Side-chain changes in a nanobody modelled against ubiquitinyl hydrolase 1

Target, bacterial ubiquitinyl hydrolase 1: MRLWHSELIPFLPKSQLLAQWRELNSIFKKQDQHILINYIYEYPKEDLYCYTALVLEEMRNRHINIRTIDKMEHYFENVQPSSIYEPFKQHHDIQYLTICYFNLLEKYIRGQKDFTSDQFENLKHFYEEKKEQLN

Starting nanobody, numbered sequentially rather than by an antibody scheme: QVQLVETGGGLVQPGGSLRLSCTASGFVILLLAMNWVRQAPGKGLEWLSGILIFIGEIYYADSVKGRFTISRDNAKNTLYLQMNSLQPDDTAVYFCARSRYVNNIGDPAYWGQGTQVTVSS

Predicted complex (target, then binder):
């Protein structure tokens, strides 16, 4: 269980995008405690709200319609962000992007079926551009 | 207790304006797709406008484009419909509704009680 770096959401293979949605719903219901996600509870709920919105937007862009789920509504019932912003900005830094990229690279190298060469090249190009901008 | 409550209807002269409000309770509209729909006397339902509030994408039916404006106040959990240049054929009960899908506009599935708008000289 992990939250992929927020900037990588558009580049996820479909299975990882759908898994991210399921993991978000588990968090809404149970507030799961896991070493890879516990940092989210140190941020305002508005950060998870903005992250969820990135996932829902990407699913819409891929024509995946999502019915309203009571646990999401309950989790955010008192959340009123003034604007949409980059979620988890301090934790989702270049180091975290790099960790997430190499985890996706490993999946691609191991032959994950829904990770096409075109999708991986788009991810790789994005990562390399991001790294260059910071050098 | 999940509710949508429309207000702001009434009698107005042709060419006039009204602003409708729809206040949600028991849920937050911010991540939702919300709609305005009307039903004229003896007619079927007519979809007017919708908004994906999270991304700010707004849609209008051709019949109201340029005259009606959808907006929201997230702090008040309220959706608005500003209606300008009203004509007698805008006479209807106006409903707000949330969509069946959280991430797509249209297909209303949960409705308010409606507010009457009457345009007459």
């Amino acid at each position: 269980m992990r939250l992929w770096h927020s900037e990588l959401i558009p580049f996820l293979p479909k299975s990882q995008l759908l898994a991210q949605w399921r993991e978000l719903n588990s968090i809404f219901k149970k507030q799961d405690q896991h070493i890879l996600i516990n940092y989210i509870y140190e941020y305002p709920k508005e950060d998870l709200y903005c992250y969820t919105a990135l996932v829902l937007e990407e699913m819409r862009n891929r024509h995946i319609n999502i019915r309203t789920i009571d646990k999401m509504e309950h989790y955010f019932e008192n959340v009123q962000p003034s604007s949409i912003y980059e979620p988890f900005k301090q934790h989702h830094d270049i180091q975290y992007l790099t960790i997430c990229y190499f985890n996706l690279l490993e999946k691609y190298i191991r032959g994950q079926k829904d990770f096409t060469s075109d999708q991986f090249e788009n991810l790789k190009h994005f990562y390399e551009e991001k790294k260059e901008q910071l050098n | 207790q999940v509710q949508l409550v429309e207000t702001g209807g009434g009698l107005v002269q042709p060419g006039g304006s009204l602003r409708l409000s729809c206040t949600a309770s028991g849920f937050v509209i911010l991540l939702l797709a919300m709609n305005w729909v009307r039903q004229a006397p003896g007619k079927g339902l007519e979809w007017l406008s919708g908004i994906l509030i999270f991304i700010g994408e707004i849609y209008y039916a051709d019949s109201v484009k340029g005259r009606f404006t959808i907006s929201r106040d997230n702090a008040k959990n309220t959706l608005y419909l500003q209606m300008n240049s009203l004509q007698p054929d805008d006479t209807a009960v106006y409903f707000c509704a949330r969509s069946r899908y959280v991430n797509n506009i249209g297909d209303p599935a949960y409705w308010g009680q409606g507010t009457q708008v009457t345009v007459s000289s």

The structures and the effect of every change were computed, not measured.

Mutant 1. The change F54->L shrank an aromatic side chain in the binder's CDR2. The starting design, the first baseline, could not be placed reliably on the target, so the partners of F54 were unknown. With F54->L, the binder's predicted hold loosened. The mutant's placement was also uncertain, and no contact could explain the loss.

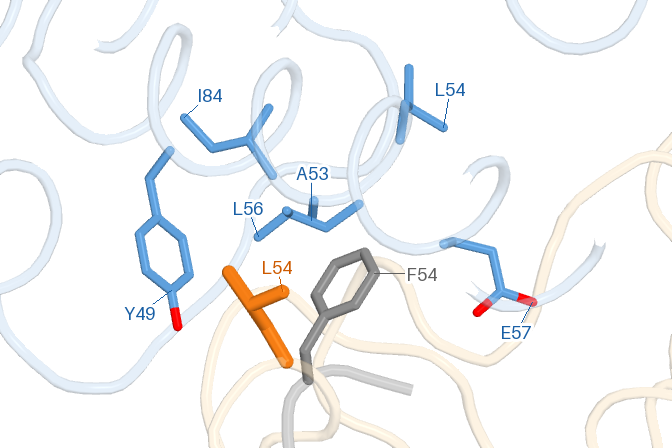
F54->L near target Y49, A53, L54 and L56, with the old side chain gray, the new one orange and target residues blue. The close-ups each come from a single predicted structure, whose polar contacts are dashed; the description keeps to bonds found in a majority of the models.

Mutant 2. In CDR3, N103->R replaced a small neutral amide, whose contacts were undefined, with a long cationic side chain. In the modelled complex, this mutant bound less favorably than the baseline. It had no dependable pose either, so the cause remained open.

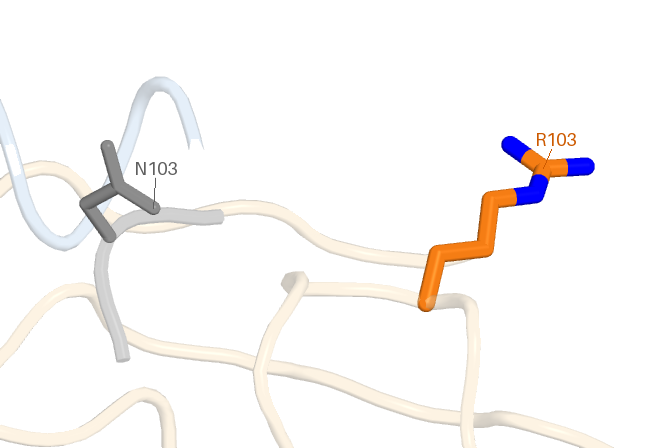
N103->R, with the old binder laid onto the new pose and no target residue near enough to draw.

Mutant 3. I55->G removed a branched hydrophobic side chain from CDR2, again with no known partners. After this change, the predicted affinity was lower. Glycine offers less packing surface and makes loops more flexible, but there was no trustworthy complex to show whether either mattered.

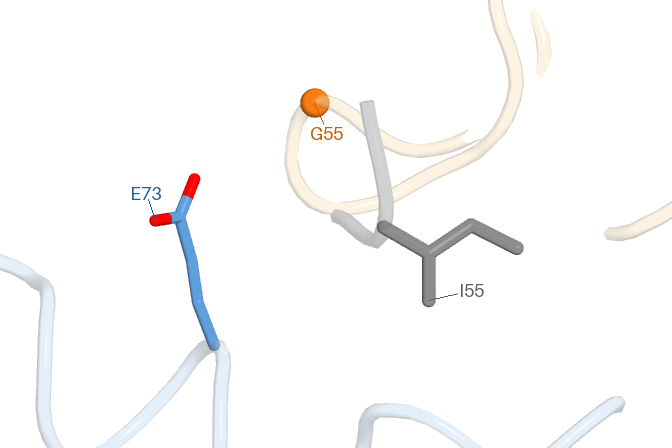
I55->G near target E73, with the old binder laid onto the new pose.

Mutant 4. L31->V shortened a CDR1 side chain whose contacts were likewise unresolved. With it, the computed hold on the target tightened, and this mutant became the baseline. The binder now took a definite position, with V31 grazing target M72, E73 and F76. The smaller valine may have fitted against this helix more easily than leucine.

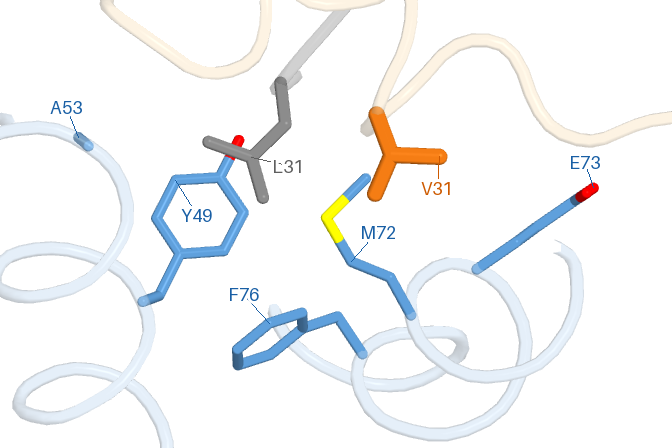
L31->V beside target M72, E73 and F76.

Mutant 5. F54->L was made again, now alongside V31. Here the phenyl ring lay against target Y49, T52, A53, L56 and M72, a largely hydrophobic helical patch. The mutant was modelled to bind far less favorably than the baseline, and its position became uncertain. Leucine lost in both backgrounds, which suggested that this patch needed the broad ring as well as nonpolar character.

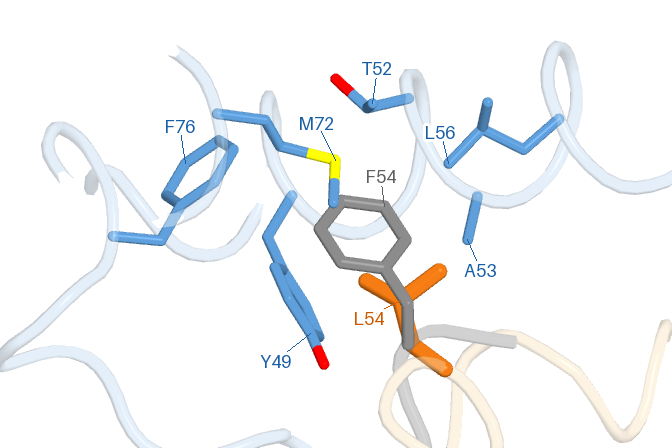
F54->L among target Y49, T52, A53, L56, M72 and F76.

Mutant 6. N103->S shortened a binder residue that hydrogen-bonded to the backbone of target L56, I64 and I66 and rested against L56, N65 and I66. Afterward, the expected affinity was far lower. No reliable pose remained. An asparagine amide can donate and accept several hydrogen bonds at once, and serine's shorter hydroxyl probably could not span the same backbone groups.

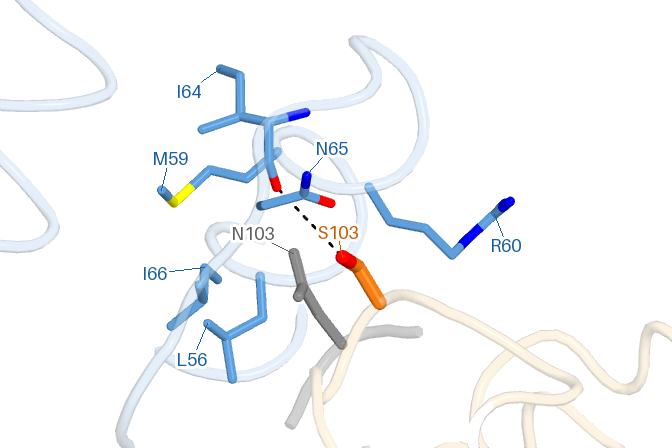
N103->S beside target L56, R60, I64, N65 and I66.

Mutant 7. R98->K kept the positive charge at the base of CDR3, where arginine only brushed target T68. With lysine, the predicted hold loosened greatly, and the binder could no longer be placed with confidence. So light a contact did not explain so large a loss.

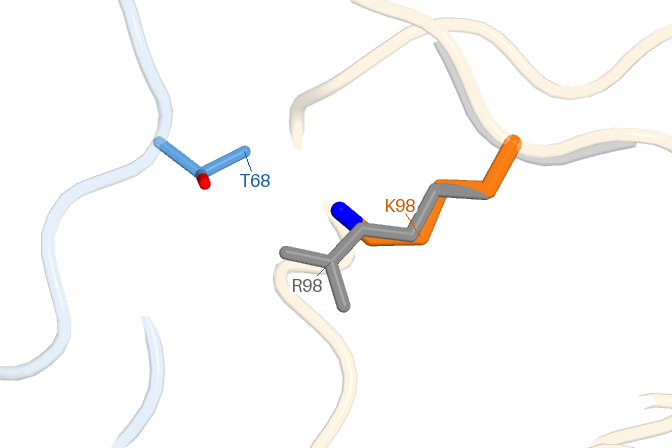
R98->K near target T68, with the mutant laid onto the earlier design's pose.

Mutant 8. Y101->I and V102->Y were made together in CDR3. Y101 lay along target N65, I66 and R67, while V102 packed against L56, I66, T68 and M72 and shared a backbone-to-backbone hydrogen bond with I66. The double mutant was computed to bind far less favorably than the baseline and had no settled pose. Losing the ring at 101 or crowding the site at 102 could each have been responsible.

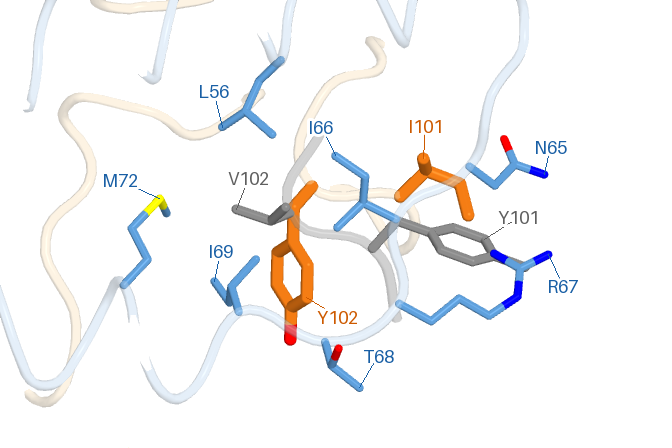
Y101->I and V102->Y beside target L56, N65, I66, R67, T68 and M72.

Mutant 9. L32->A trimmed a CDR1 leucine that made only glancing contact with target T68. After this change, the predicted affinity was far higher, and A32 joined V31 in the baseline. Alanine had no steady contact with the target, and binder V102 stopped packing against T68. New contacts thus did not explain the gain; removing bulk may have let the neighboring loops settle more comfortably.

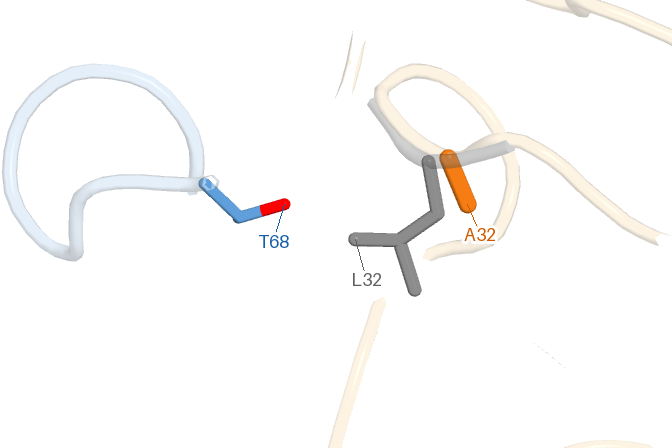
L32->A near target T68.

Mutant 10. N103->Y put a large ring in place of the amide bonded to the backbone of target L56, I64 and I66. In this baseline, N103 also lay against target R60 and bonded to it through its own backbone. With tyrosine, the modelled hold loosened sharply, and no convincing pose remained. Since arginine and serine had also lost, the site appeared to need both the size and the bonding pattern of asparagine.

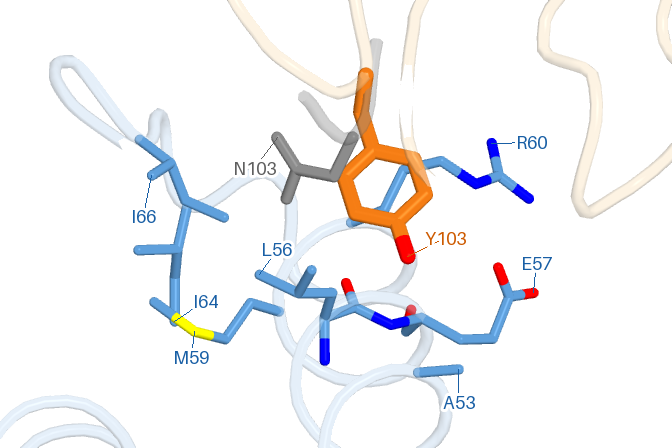
N103->Y among target L56, M59, R60, I64 and I66.

Mutant 11. R98->K was repeated on the baseline carrying A32, where arginine hydrogen-bonded to target T68. In the predicted complex, the mutant bound about as favorably as the baseline, and R98 was retained. Lysine kept the bond, binder R100 gained a backbone-to-backbone bond with T68, and binder L30 lost its packing against target F76. The contrast with mutant 7 suggested that the cost of a change depended on the surrounding sequence.

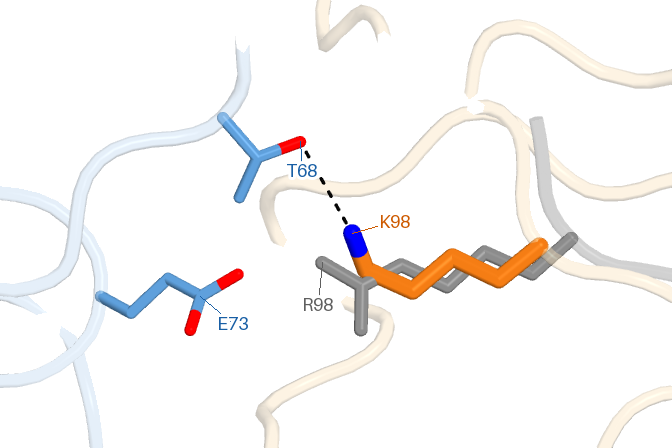
R98->K near target T68 and E73.

Mutant 12. I105->D introduced a negative charge at a CDR3 position that lightly touched target R60. After the change, the computed affinity was much lower. The binder adopted a different pose, in which aspartate had no steady partner. The nearby arginine yielded no salt bridge, and isoleucine may have been supporting the loop's shape, although the contacts did not establish this.

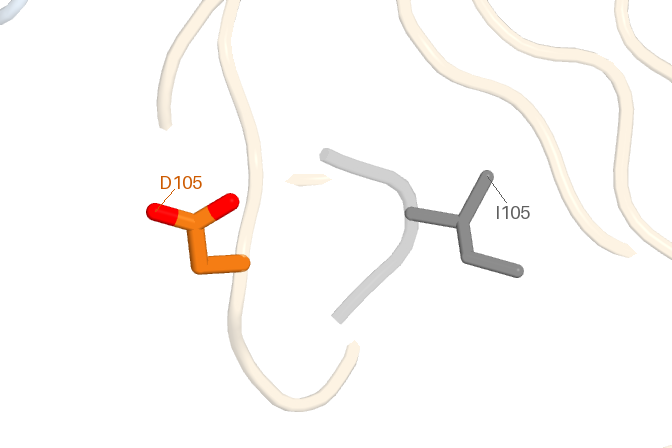
I105->D, with the old binder laid onto the new pose and no target residue near enough to draw.

Mutant 13. Y101->R and N103->G replaced both the ring lying along target N65 to R67 and the amide bonded to the target's backbone. With the pair, the expected hold weakened greatly, and the binder's placement became unreliable. Loss of the amide was a plausible cause, given the other results at 103, but the effect of Y101->R could not be separated from it.

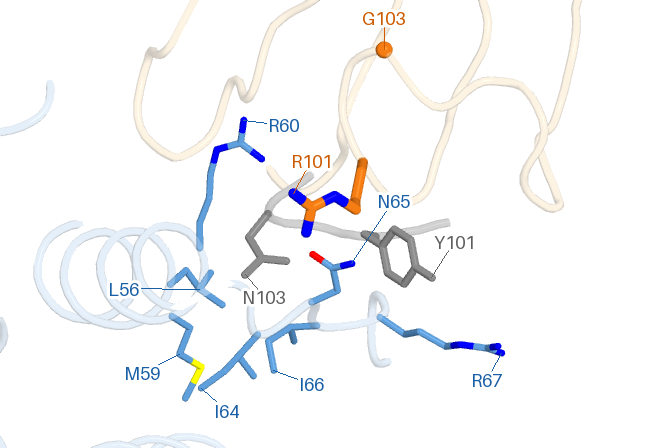
Y101->R and N103->G near target L56, I64, N65, I66 and R67, with the mutant laid onto the earlier design's pose.

Mutant 14. L52->Q put a polar amide in place of a CDR2 leucine that leaned on target R60. In the modelled complex, this mutant bound far less favorably than the baseline and lacked a well-defined position. Arginine has a hydrocarbon stem beneath its charged tip, and leucine probably offered it a better packing surface than glutamine did.

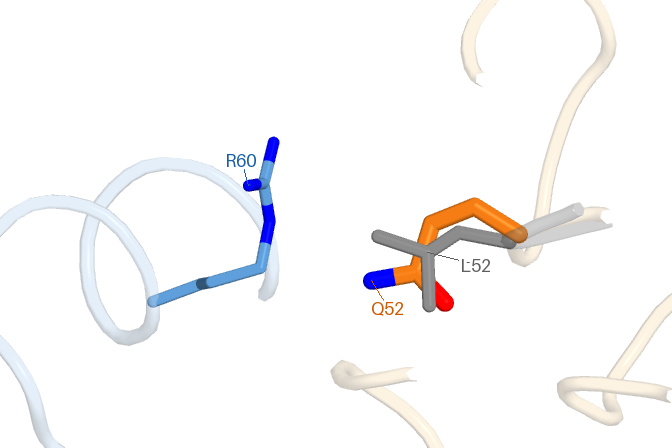
L52->Q beside target R60.

Mutant 15. E57->Q and Y59->F were combined in CDR2. Binder E57 formed a salt bridge with target R60 but sat close to the like charge of target E57, while binder Y59 hydrogen-bonded to R60. After both changes, the predicted affinity was higher, and both entered the baseline. Q57 hydrogen-bonded to target E57, F59 only skimmed R60, and binder R98 lost its bond to target T68. Relief of charge repulsion may have outweighed the lost polar contacts, but neither change was tested alone.

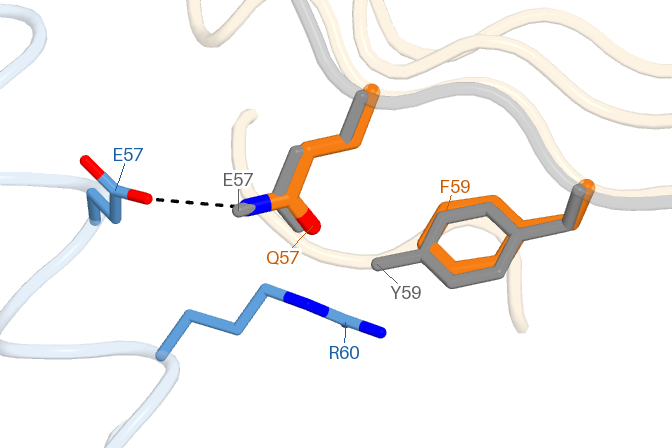
E57->Q and Y59->F facing target E57 and R60.

Mutant 16. V102->L added one carbon to a CDR3 residue that nestled against target L56, I66 and M72 and paired with the backbone of I66. With leucine, the computed hold loosened. L102 kept those contacts and also reached target W21, R67 and T68. Touching more residues evidently did not mean a better fit, perhaps because valine already filled the available space.

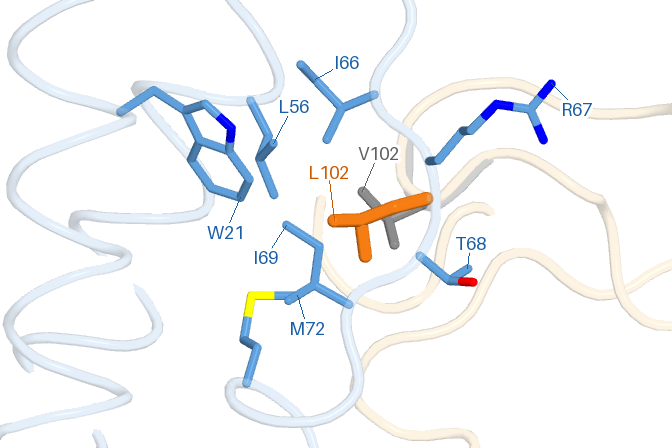
V102->L among target W21, L56, I66, R67, T68 and M72.

Mutant 17. I55->S placed a small polar residue where the binder's isoleucine packed against target L56 and E57. The mutant was predicted to bind far less favorably than the baseline. Serine merely grazed target I84. Binder F54 also lost its packing on target F76, Q57 its bond to target E57, and N103 its backbone bond to target R60. Together with the glycine result, this suggested that hydrophobic bulk at 55 braced the wider interface.

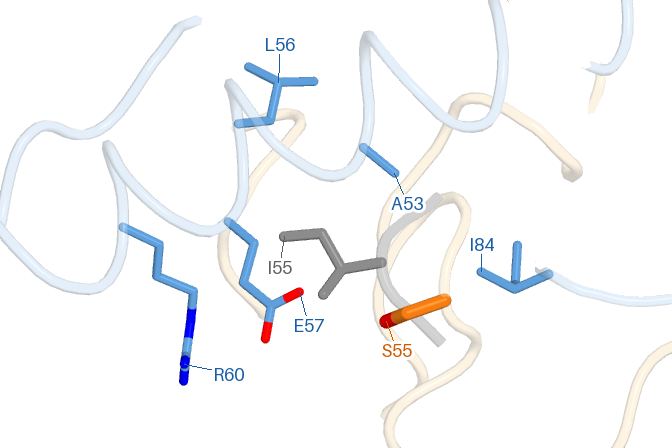
I55->S near target A53, L56, E57, R60 and I84.

Mutant 18. L30->M lengthened a CDR1 residue that rested on target Y49 and hydrogen-bonded to it through the binder's backbone. After this change, the expected affinity was about the same, so L30 stayed. Methionine kept both interactions and reached target V79 and P81, while binder N104 lost a hydrogen bond to target R60. The gains and the loss may have offset each other.

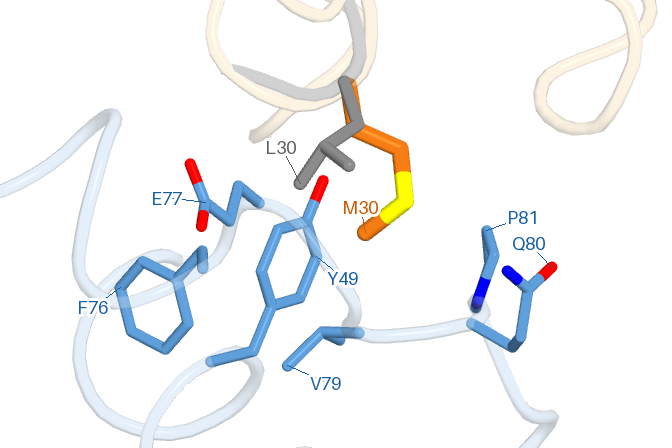
L30->M beside target Y49, F76, V79 and P81.

The best design overall was mutant 15, which carried L31->V, L32->A, E57->Q and Y59->F and was predicted to bind far better than the start.

Its sequence: QVQLVETGGGLVQPGGSLRLSCTASGFVILVAAMNWVRQAPGKGLEWLSGILIFIGQIFYADSVKGRFTISRDNAKNTLYLQMNSLQPDDTAVYFCARSRYVNNIGDPAYWGQGTQVTVSS

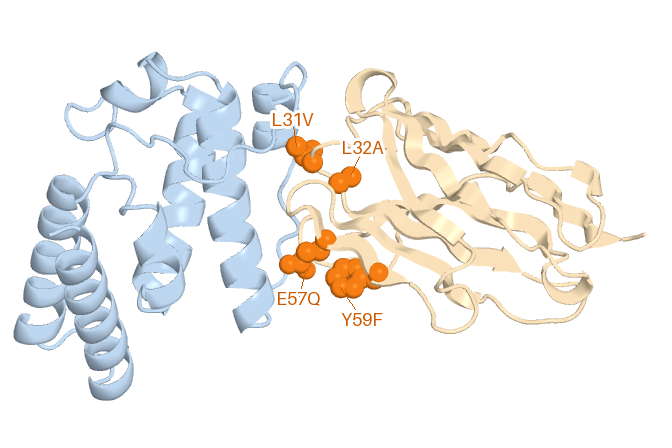
The final complex, with the target pale blue, the binder pale orange and the side chains that differ from the start as orange spheres.

The predictions favored a binder that covered the target's helical patch with nonpolar side chains. That meant an aromatic ring at binder position 54, against target Y49, T52, A53, L56, M72 and F76, flanked by isoleucine at 55 and leucine at 52. Along the target's loop from I64 to R67, they favored a compact valine at binder position 102 and an asparagine at 103 to bond with the backbone. Binder Y101 also packed there, though it was never changed alone.

Around this core, the predictions preferred smaller side chains at binder positions 31 and 32, and the neutral pair Q57 and F59 opposite target E57 and R60. Methionine was tolerated at 30, and lysine at 98 only once A32 was present. The changes to avoid, by these predictions, were losing the ring at 54, glutamine at 52, small or polar residues at 55, extra bulk at 102, replacing the amide at 103, and aspartate at 105.